Target, a Knr4/Smi1-like domain-containing protein from Corynebacterium (possibly a single domain of it): MINLEDFAGFEDSYAFGKGSRLREIEAGFAEAPAWLPEDFKYLFTQCDRWALVGVEMFSPLPVPYSPDRRALTLNAEFHEDYPGHDDLFAAGEMGDNDYLVLQYVEDAVMCGYFNTEDEEWFGKKFPSLTAWAYACLKANGDPSV

Starting design, a 78-residue minibinder: SAEIIRELELALIDHGFYIFFYKAYIKMLKKMYDNGVKSGKATKEELERILTKIANTTVKLNDTIAKYNKVAAELAAQ

Predicted complex (target, then binder):
């Protein structure tokens, strides 16, 4: 579970907004895969937008100025553009069409970077979104590459 | 006018968010490039791809900074 207070002094973390009630967040993810992890959902009880080390996290709910940038809308586009990756959920974007993705594997959810040019993972895989986030904090930057 | 000020403030917040985000991504790409060179494990193609991503993202960063400055100037004129 990610606690955004732990990132308050971290140079490469930027959070905006107060977050929403869990019921509203769950409604925003209603059409998401059943395996979507709780640490990703609970993140949005603490903020409306969050960028961590070159990754913008996709919000379940409309954000100010960019109301169409919602996680399910963006994932529908991702899966239309990159078919054959039904085990992935795009949790956030990086610059130049790279993504932070969640992958359902044997009752676990792995987290890591996905290159849309080759449609392949790059860098290190983490056992959870939480593990990736706190690895960024420990490394004082990106821990994956 | 109050509506205009609010729209400009929201635009400023959004542009500022992307400036932060693009800067952090470029920093990550530069580290990835340096590590690829130092380790000897990265192919020429992989290294060139990283440089291309840095260049493309730098264009986006500069465009976003320009938008930010334009919105900031317009907000100040209100």
């Amino acid at each position: 579970m990610i606690n955004l207070e732990d990132f308050a002094g971290f140079e490469d973390s930027y959070a905006f907004g107060k977050g929403s009630r869990l019921r509203e967040i769950e409604a925003g993810f209603a059409e998401a895969p059943a395996w979507l992890p709780e640490d990703f959902k609970y993140l949005f009880t603490q903020c409306d937008r969050w960028a961590l080390v070159g990754v913008e996290m996709f919000s379940p709910l409309p954000v100010p100025y960019s109301p169409d940038r919602r996680a399910l809308t963006l994932n529908a586009e991702f899966h239309e553009d990159y078919p054959g990756h039904d085990d992935l959920f795009a949790a956030g974007e990086m610059g130049d069409n790279d993504y932070l993705v969640l992958q359902y594997v044997e009752d676990a959810v792995m987290c890591g970077y996905f290159n849309t040019e080759d449609e392949e993972w790059f860098g290190k895989k983490f056992p959870s979104l939480t593990a990736w986030a706190y690895a960024c904090l420990k490394a004082n930057g990106d821990p994956s590459v | 006018s109050a509506e205009i000020i609010r729209e400009l403030e929201l635009a400023l917040i959004d542009h500022g968010f992307y400036i932060f985000f693009y800067k952090a991504y470029i920093k990550m790409l530069k580290k990835m490039y340096d590590n690829g060179v130092k380790s000897g494990k990265a192919t020429k193609e992989e290294l060139e791809r990283i440089l291309t991503k840095i260049a493309n993202t730098t264009v986006k960063l500069n465009d976003t900074i320009a938008k930010y400055n334009k919105v900031a100037a317009e907000l100040a004129a209100q």

The site combined strand residues of the target, including Y14, R49, A51, E56 and M94, with surrounding loops, several of them acidic. Binder helix 1 lay across the strands and reached the loop at target P64 and Y65, while helix 2 faced target D96, D98, E117 and D118. All structures and binding effects described here were computed, and none was measured experimentally.

## Mutant 1: D14E/K53Y

Relative to the starting design, D14E/K53Y was predicted to bind worse. Binder D14, in helix 1, had formed a salt bridge with target R49 and a hydrogen bond with S66, while binder K53, in helix 2, had paired with target D96 and D98. The mutant could not be placed reliably on the target. Either the longer acid or the loss of the positive charge might have been responsible.

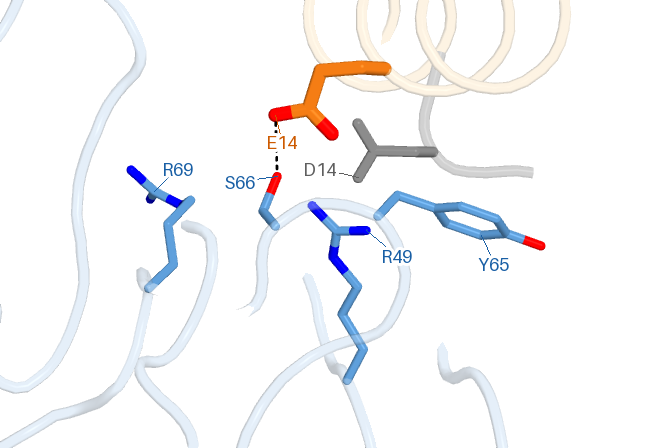
D14E near target R49, Y65, S66 and R69, with the old side chain in gray, the new one in orange and target residues in blue. Each close-up shows one of several predicted models, with close polar atoms joined by dashes; some don't hold up in repeat predictions, and the text doesn't count them.

## Mutant 2: Y25E

Y25E made for a worse binder in the prediction. The helix 1 tyrosine had rested against target M94 and G95 and hydrogen-bonded to D98 and the G95 backbone. The mutant's binding geometry was uncertain, but repulsion from target D96 and D98 was a plausible cause.

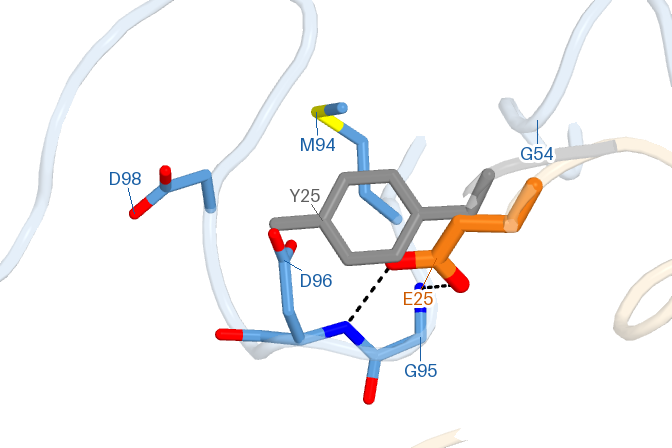
Y25E beside target M94, G95, D96 and D98.

## Mutant 3: L10E

With L10E, predicted affinity was about maintained. Glutamate touched target P64 as leucine had, although binder Y18 no longer leaned on target E56. This early position in helix 1 apparently did not require a hydrophobic side chain.

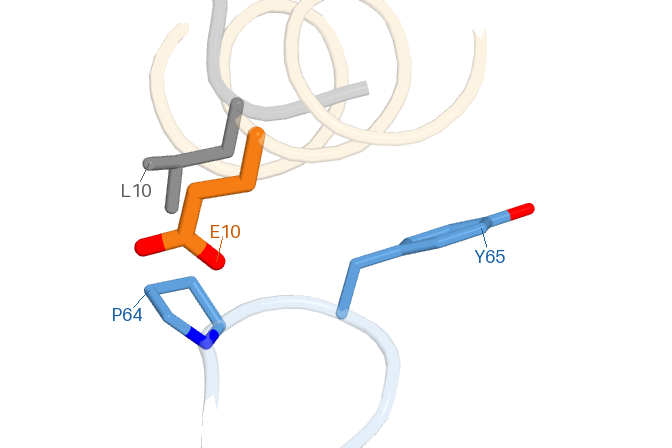
L10E next to target P64 and Y65.

## Mutant 4: L10F/K53E

Compared with the current lead, still the starting design, L10F/K53E was predicted to bind far worse. No dependable model of the complex emerged. K53E put an acid where lysine had paired with target D96 and D98, which suggested repulsion, but a poor fit of the phenylalanine at target P64 could not be excluded.

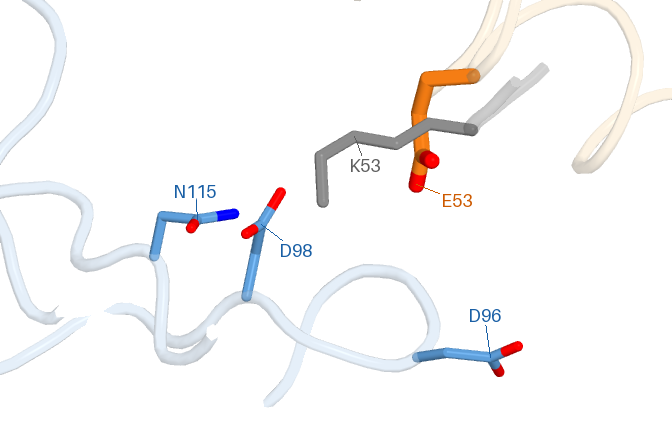
K53E with target D96, D98 and N115.

## Mutant 5: Y25T

Y25T gave an essentially unchanged binder in the prediction. Threonine still touched target G95 and hydrogen-bonded to its backbone, but gave up M94 and D98. Nearby contacts shifted, with binder Y22 reaching target G95 and binder L29 reaching D96. The ring thus seemed dispensable, which pointed to charge as the likelier problem in Y25E.

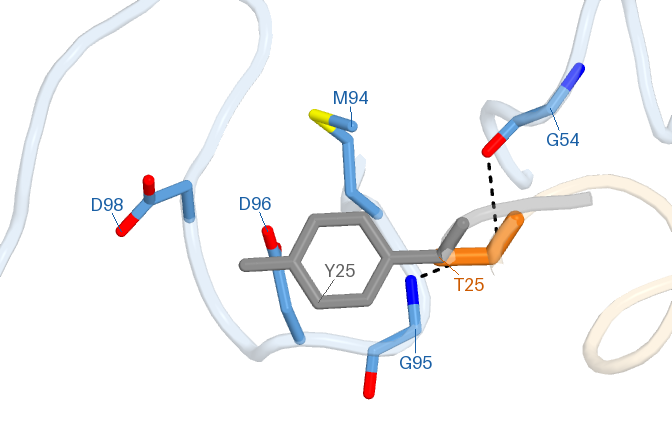
Y25T alongside target M94, G95 and D98.

## Mutant 6: M28F

With M28F, computed affinity improved. Methionine at this helix 1 position had touched target M94 and D142; phenylalanine kept both and added Y113 and V145. The broad, rigid ring probably covered this partly hydrophobic surface more fully. The mutant became the current lead.

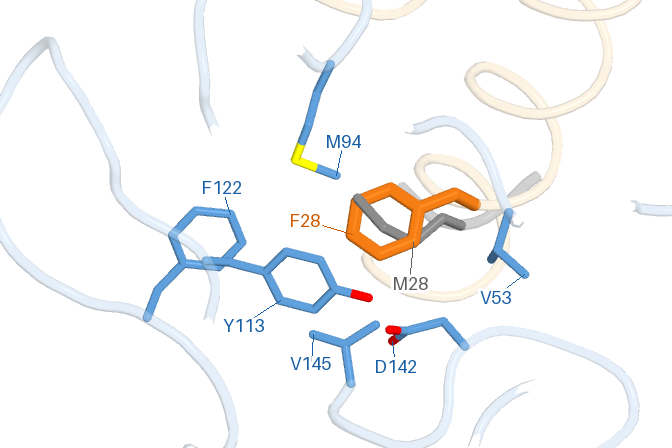
M28F among target M94, Y113, D142 and V145.

## Mutant 7: K27Y

Relative to the current lead, K27Y was expected to bind worse. The helix 1 lysine had formed salt bridges with target E11 and D12, whereas tyrosine found no lasting partner. Binder F17 also lost contact with target W50. The acidic loop appeared to need a positive charge opposite it.

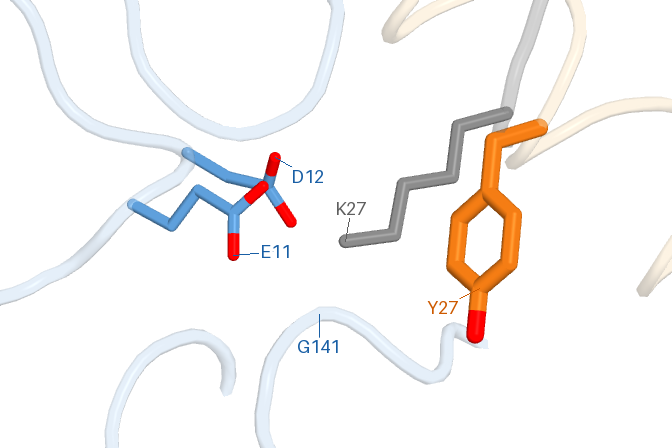
K27Y opposite target E11 and D12.

## Mutant 8: Y25R/E45K

Y25R/E45K made for a better predicted binder. In the current lead, binder Y25 had only rested against target M94 and G95. Arginine hydrogen-bonded to the backbone of both and formed salt bridges with D96 and D98, and binder Y18 gained contact with target R49.

Binder position 45, in helix 2, had no persistent contact before or after. The contacts therefore pointed to the arginine, but E45K might also have helped by making the binder more positive toward an acidic target. The mutations were not tested separately, and both were carried forward.

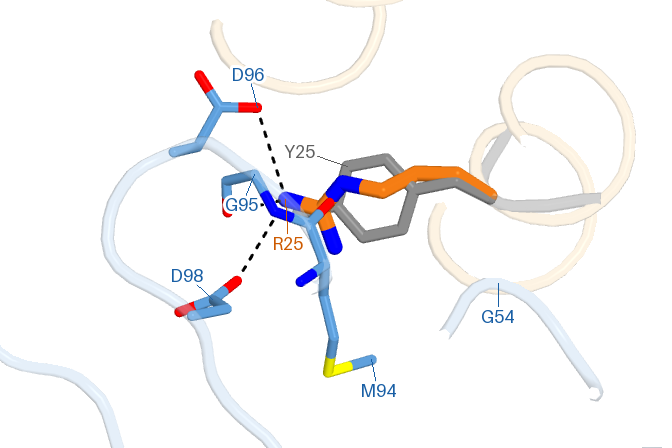
Y25R near target M94, G95, D96 and D98.

## Mutant 9: F17M

With F17M, predicted affinity worsened sharply. Binder F17 had sat in the middle of the helix 1 interface, against target Y14, R49, W50, A51 and E56. Methionine reached only Y14 and R49, and the hydrogen bond from binder N56 to target D96 disappeared. A flexible chain apparently could not fill the space occupied by the ring.

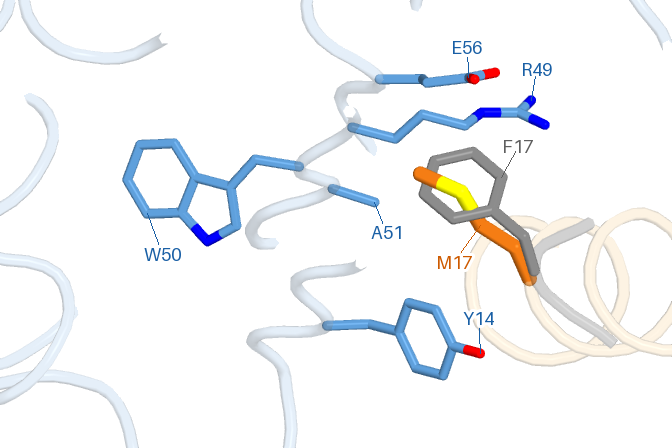
F17M amid target Y14, R49, W50, A51 and E56.

## Mutant 10: Y18F

Compared with the current lead, Y18F was predicted to bind about the same. Removing the hydroxyl from this helix 1 residue ended its hydrogen bonds to target R49 and E56, though the ring stayed against E56. Binder D14 lost its bond to target S66, and binder N35 reached V145. The lost bonds may have offered little net gain over bonds to water.

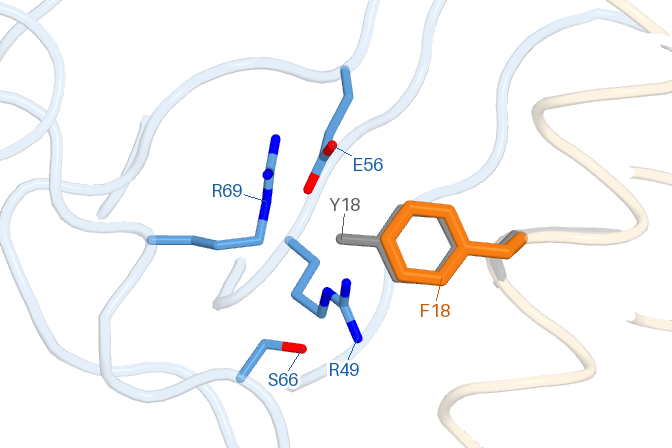
Y18F beside target R49 and E56.

## Mutant 11: K27E

K27E yielded a worse binder in the prediction. The salt bridges to target E11 and D12 were lost, and glutamate made no stable contact in their place. Since neutral tyrosine had also fared worse, losing the lysine could explain both results without invoking repulsion.

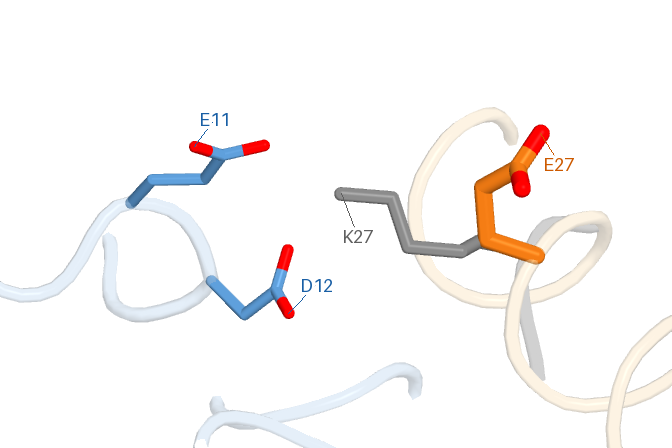
K27E facing target E11 and D12.

## Mutant 12: F21L

With F21L, modelled affinity improved. Phenylalanine in helix 1 had lain against target G54, V55, E56 and M94; leucine exchanged M94 for A51 and kept the rest. The smaller, branched side chain may have fitted more closely against the strands. F21L joined M28F and Y25R/E45K in the current lead.

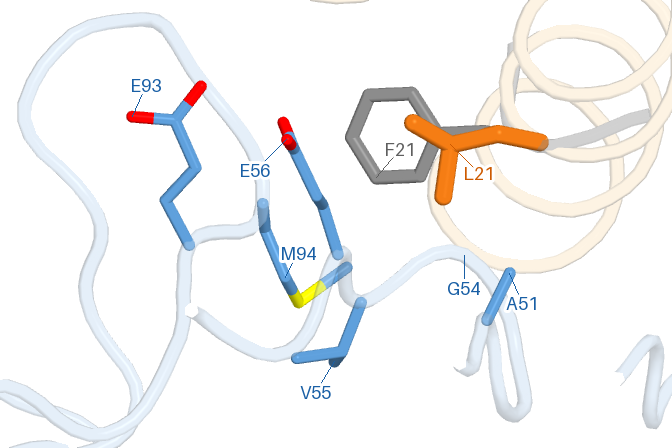
F21L with target A51, G54, V55, E56 and M94.

## Mutant 13: R25A/K53Y

Relative to the current lead, R25A/K53Y was predicted to bind worse. Binder R25 was by then hydrogen-bonded to the backbone of target G54, E93 and M94, whereas alanine only grazed G54 and G95. At binder position 53, tyrosine replaced the salt bridge to target D98 with hydrogen bonds to D98 and N115. Binder N56 also lost its hold on target D96. Removing two positive charges probably suited this acidic surface poorly, but the share of each mutation was unresolved.

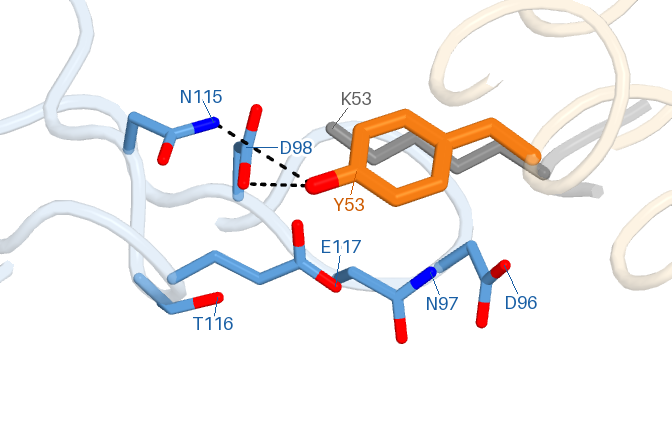
K53Y near target D96, N97, D98 and N115.

## Mutant 14: I13T

I13T left the binder essentially unchanged in the prediction. Both side chains at this helix 1 position touched target F16. Threonine, branched like isoleucine, seemed to preserve enough of the contact despite its polarity.

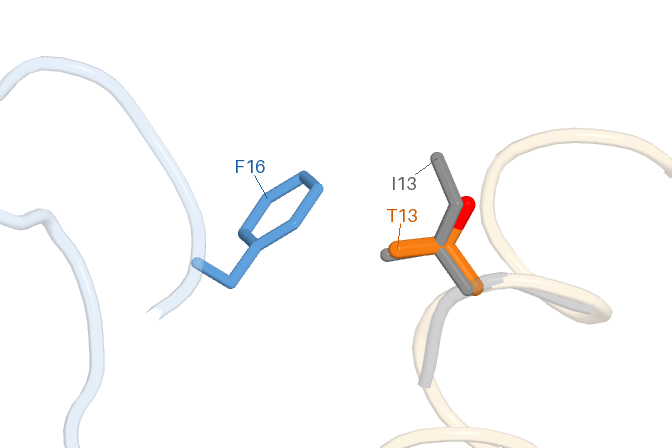
I13T against target F16.

## Mutant 15: L10I/R49Y

With L10I/R49Y, expected affinity was roughly maintained. Isoleucine kept the contact with target P64 and added Y65. In helix 2, binder R49 had formed salt bridges with target E117 and D118; tyrosine instead hydrogen-bonded to N115 and the D96 backbone. The new contacts may have offset the lost ones, or the salt bridges may have contributed little.

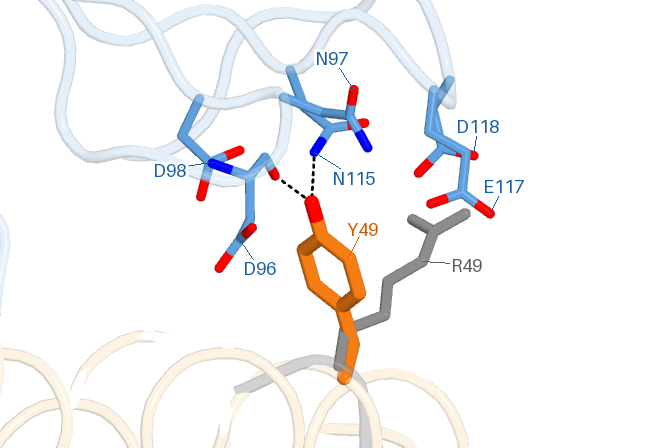
R49Y with target D96, N115, E117 and D118.

## Mutant 16: F17R

Compared with the current lead, F17R was predicted to bind far worse. Arginine touched target Y14 and F16 but lost W50, A51 and E56, and brought its charge close to that of target R49. Neighboring contacts shifted, including loss of the bond from binder D14 to target S66. As with methionine, the missing ring was the likely cause, perhaps compounded here by repulsion.

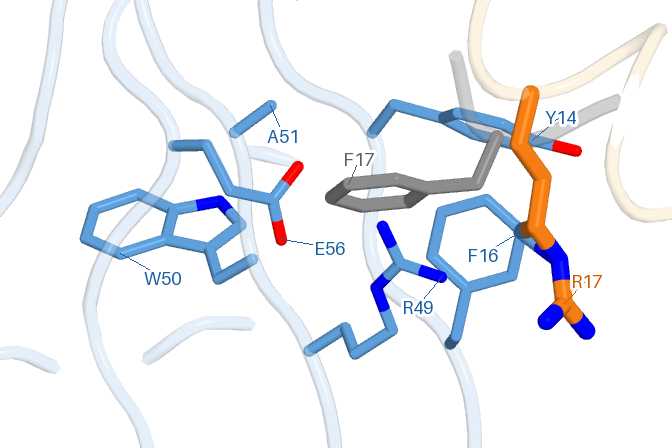
F17R among target Y14, F16, R49 and A51.

## Mutant 17: R49K

R49K made for a comparable predicted binder. Lysine kept the salt bridge to target D118 but lost E117. Together with the tyrosine variant, this suggested that binder position 49 was tolerant.

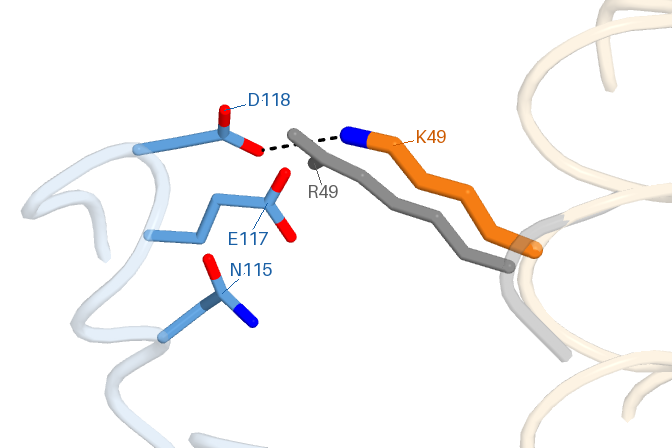
R49K next to target E117 and D118.

## Mutant 18: L29F

With L29F, computed affinity stayed about the same. The helix 1 leucine had made no consistent contact, while phenylalanine reached target M94, and binder K53 gained a salt bridge to target E117. However, binder L21 lost target A51, and binder K53 and N56 lost interactions with target D96. These changes may have cancelled out.

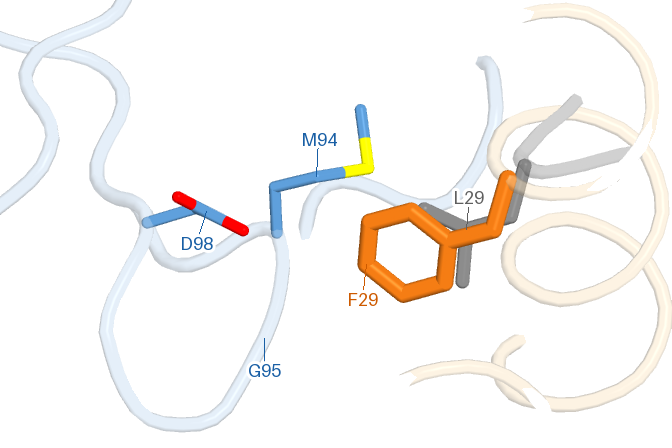
L29F near target M94, G95 and D98.

## Mutant 19: F17Y/F20M

Relative to the current lead, F17Y/F20M was expected to bind worse. Tyrosine retained target Y14, R49 and A51 but lost W50 and E56. One helical turn away, binder F20 had covered target D12, S13, Y14 and A51, of which methionine kept only Y14. Binder L21 also lost target V55. Both mutations reduced packing, so neither could be singled out.

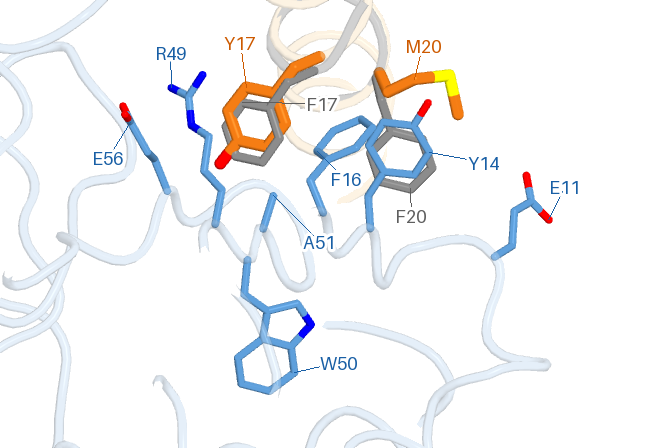
F17Y/F20M with target Y14, R49, W50, A51 and E56.

## Final design and target preferences

The best design was mutant 12, carrying F21L/Y25R/M28F/E45K: SAEIIRELELALIDHGFYIFLYKARIKFLKKMYDNGVKSGKATKKELERILTKIANTTVKLNDTIAKYNKVAAELAAQ

It was predicted to bind far better than the starting design, with a confidently modelled interface. In this complex, binder F28 lay against target D12, V53, G141 and D142, so its partners had largely changed since it was introduced.

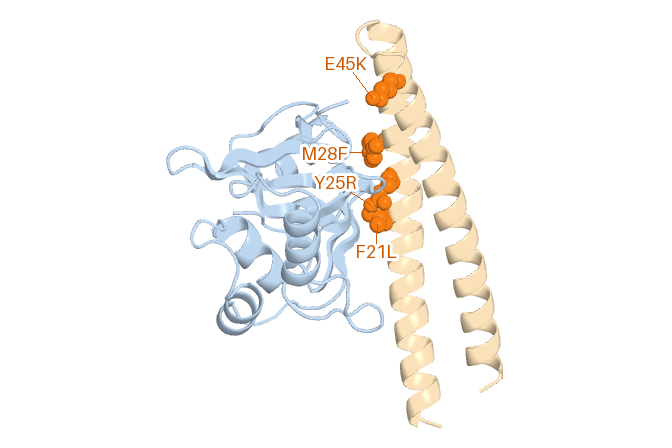
The final complex, with the target in pale blue, the binder in pale orange and the side chains that differ from the start as orange spheres.

The predictions favored a hydrophobic core on binder helix 1. Phenylalanine at position 17, set among target Y14, R49, W50, A51 and E56, appeared central. Leucine was preferred to phenylalanine at position 21, and phenylalanine to methionine at 28. Binder F20 and D14 also made extensive contacts, but each was changed only alongside another residue.

Around that core, the predictions favored positive charge facing the acidic loops, most clearly binder K27 opposite target E11 and D12. Binder R25, bonded to the target backbone, and K53, near target D96 and D98, fitted this pattern, although their support came from double mutants and a neutral threonine was tolerated at 25. Binder positions 10, 13, 18, 29 and 49 accepted at least some substitutions with little predicted effect. The changes to avoid, according to the predictions, were methionine or arginine at 17, loss of the lysine at 27, and an acid at 25 or, less certainly, at 53.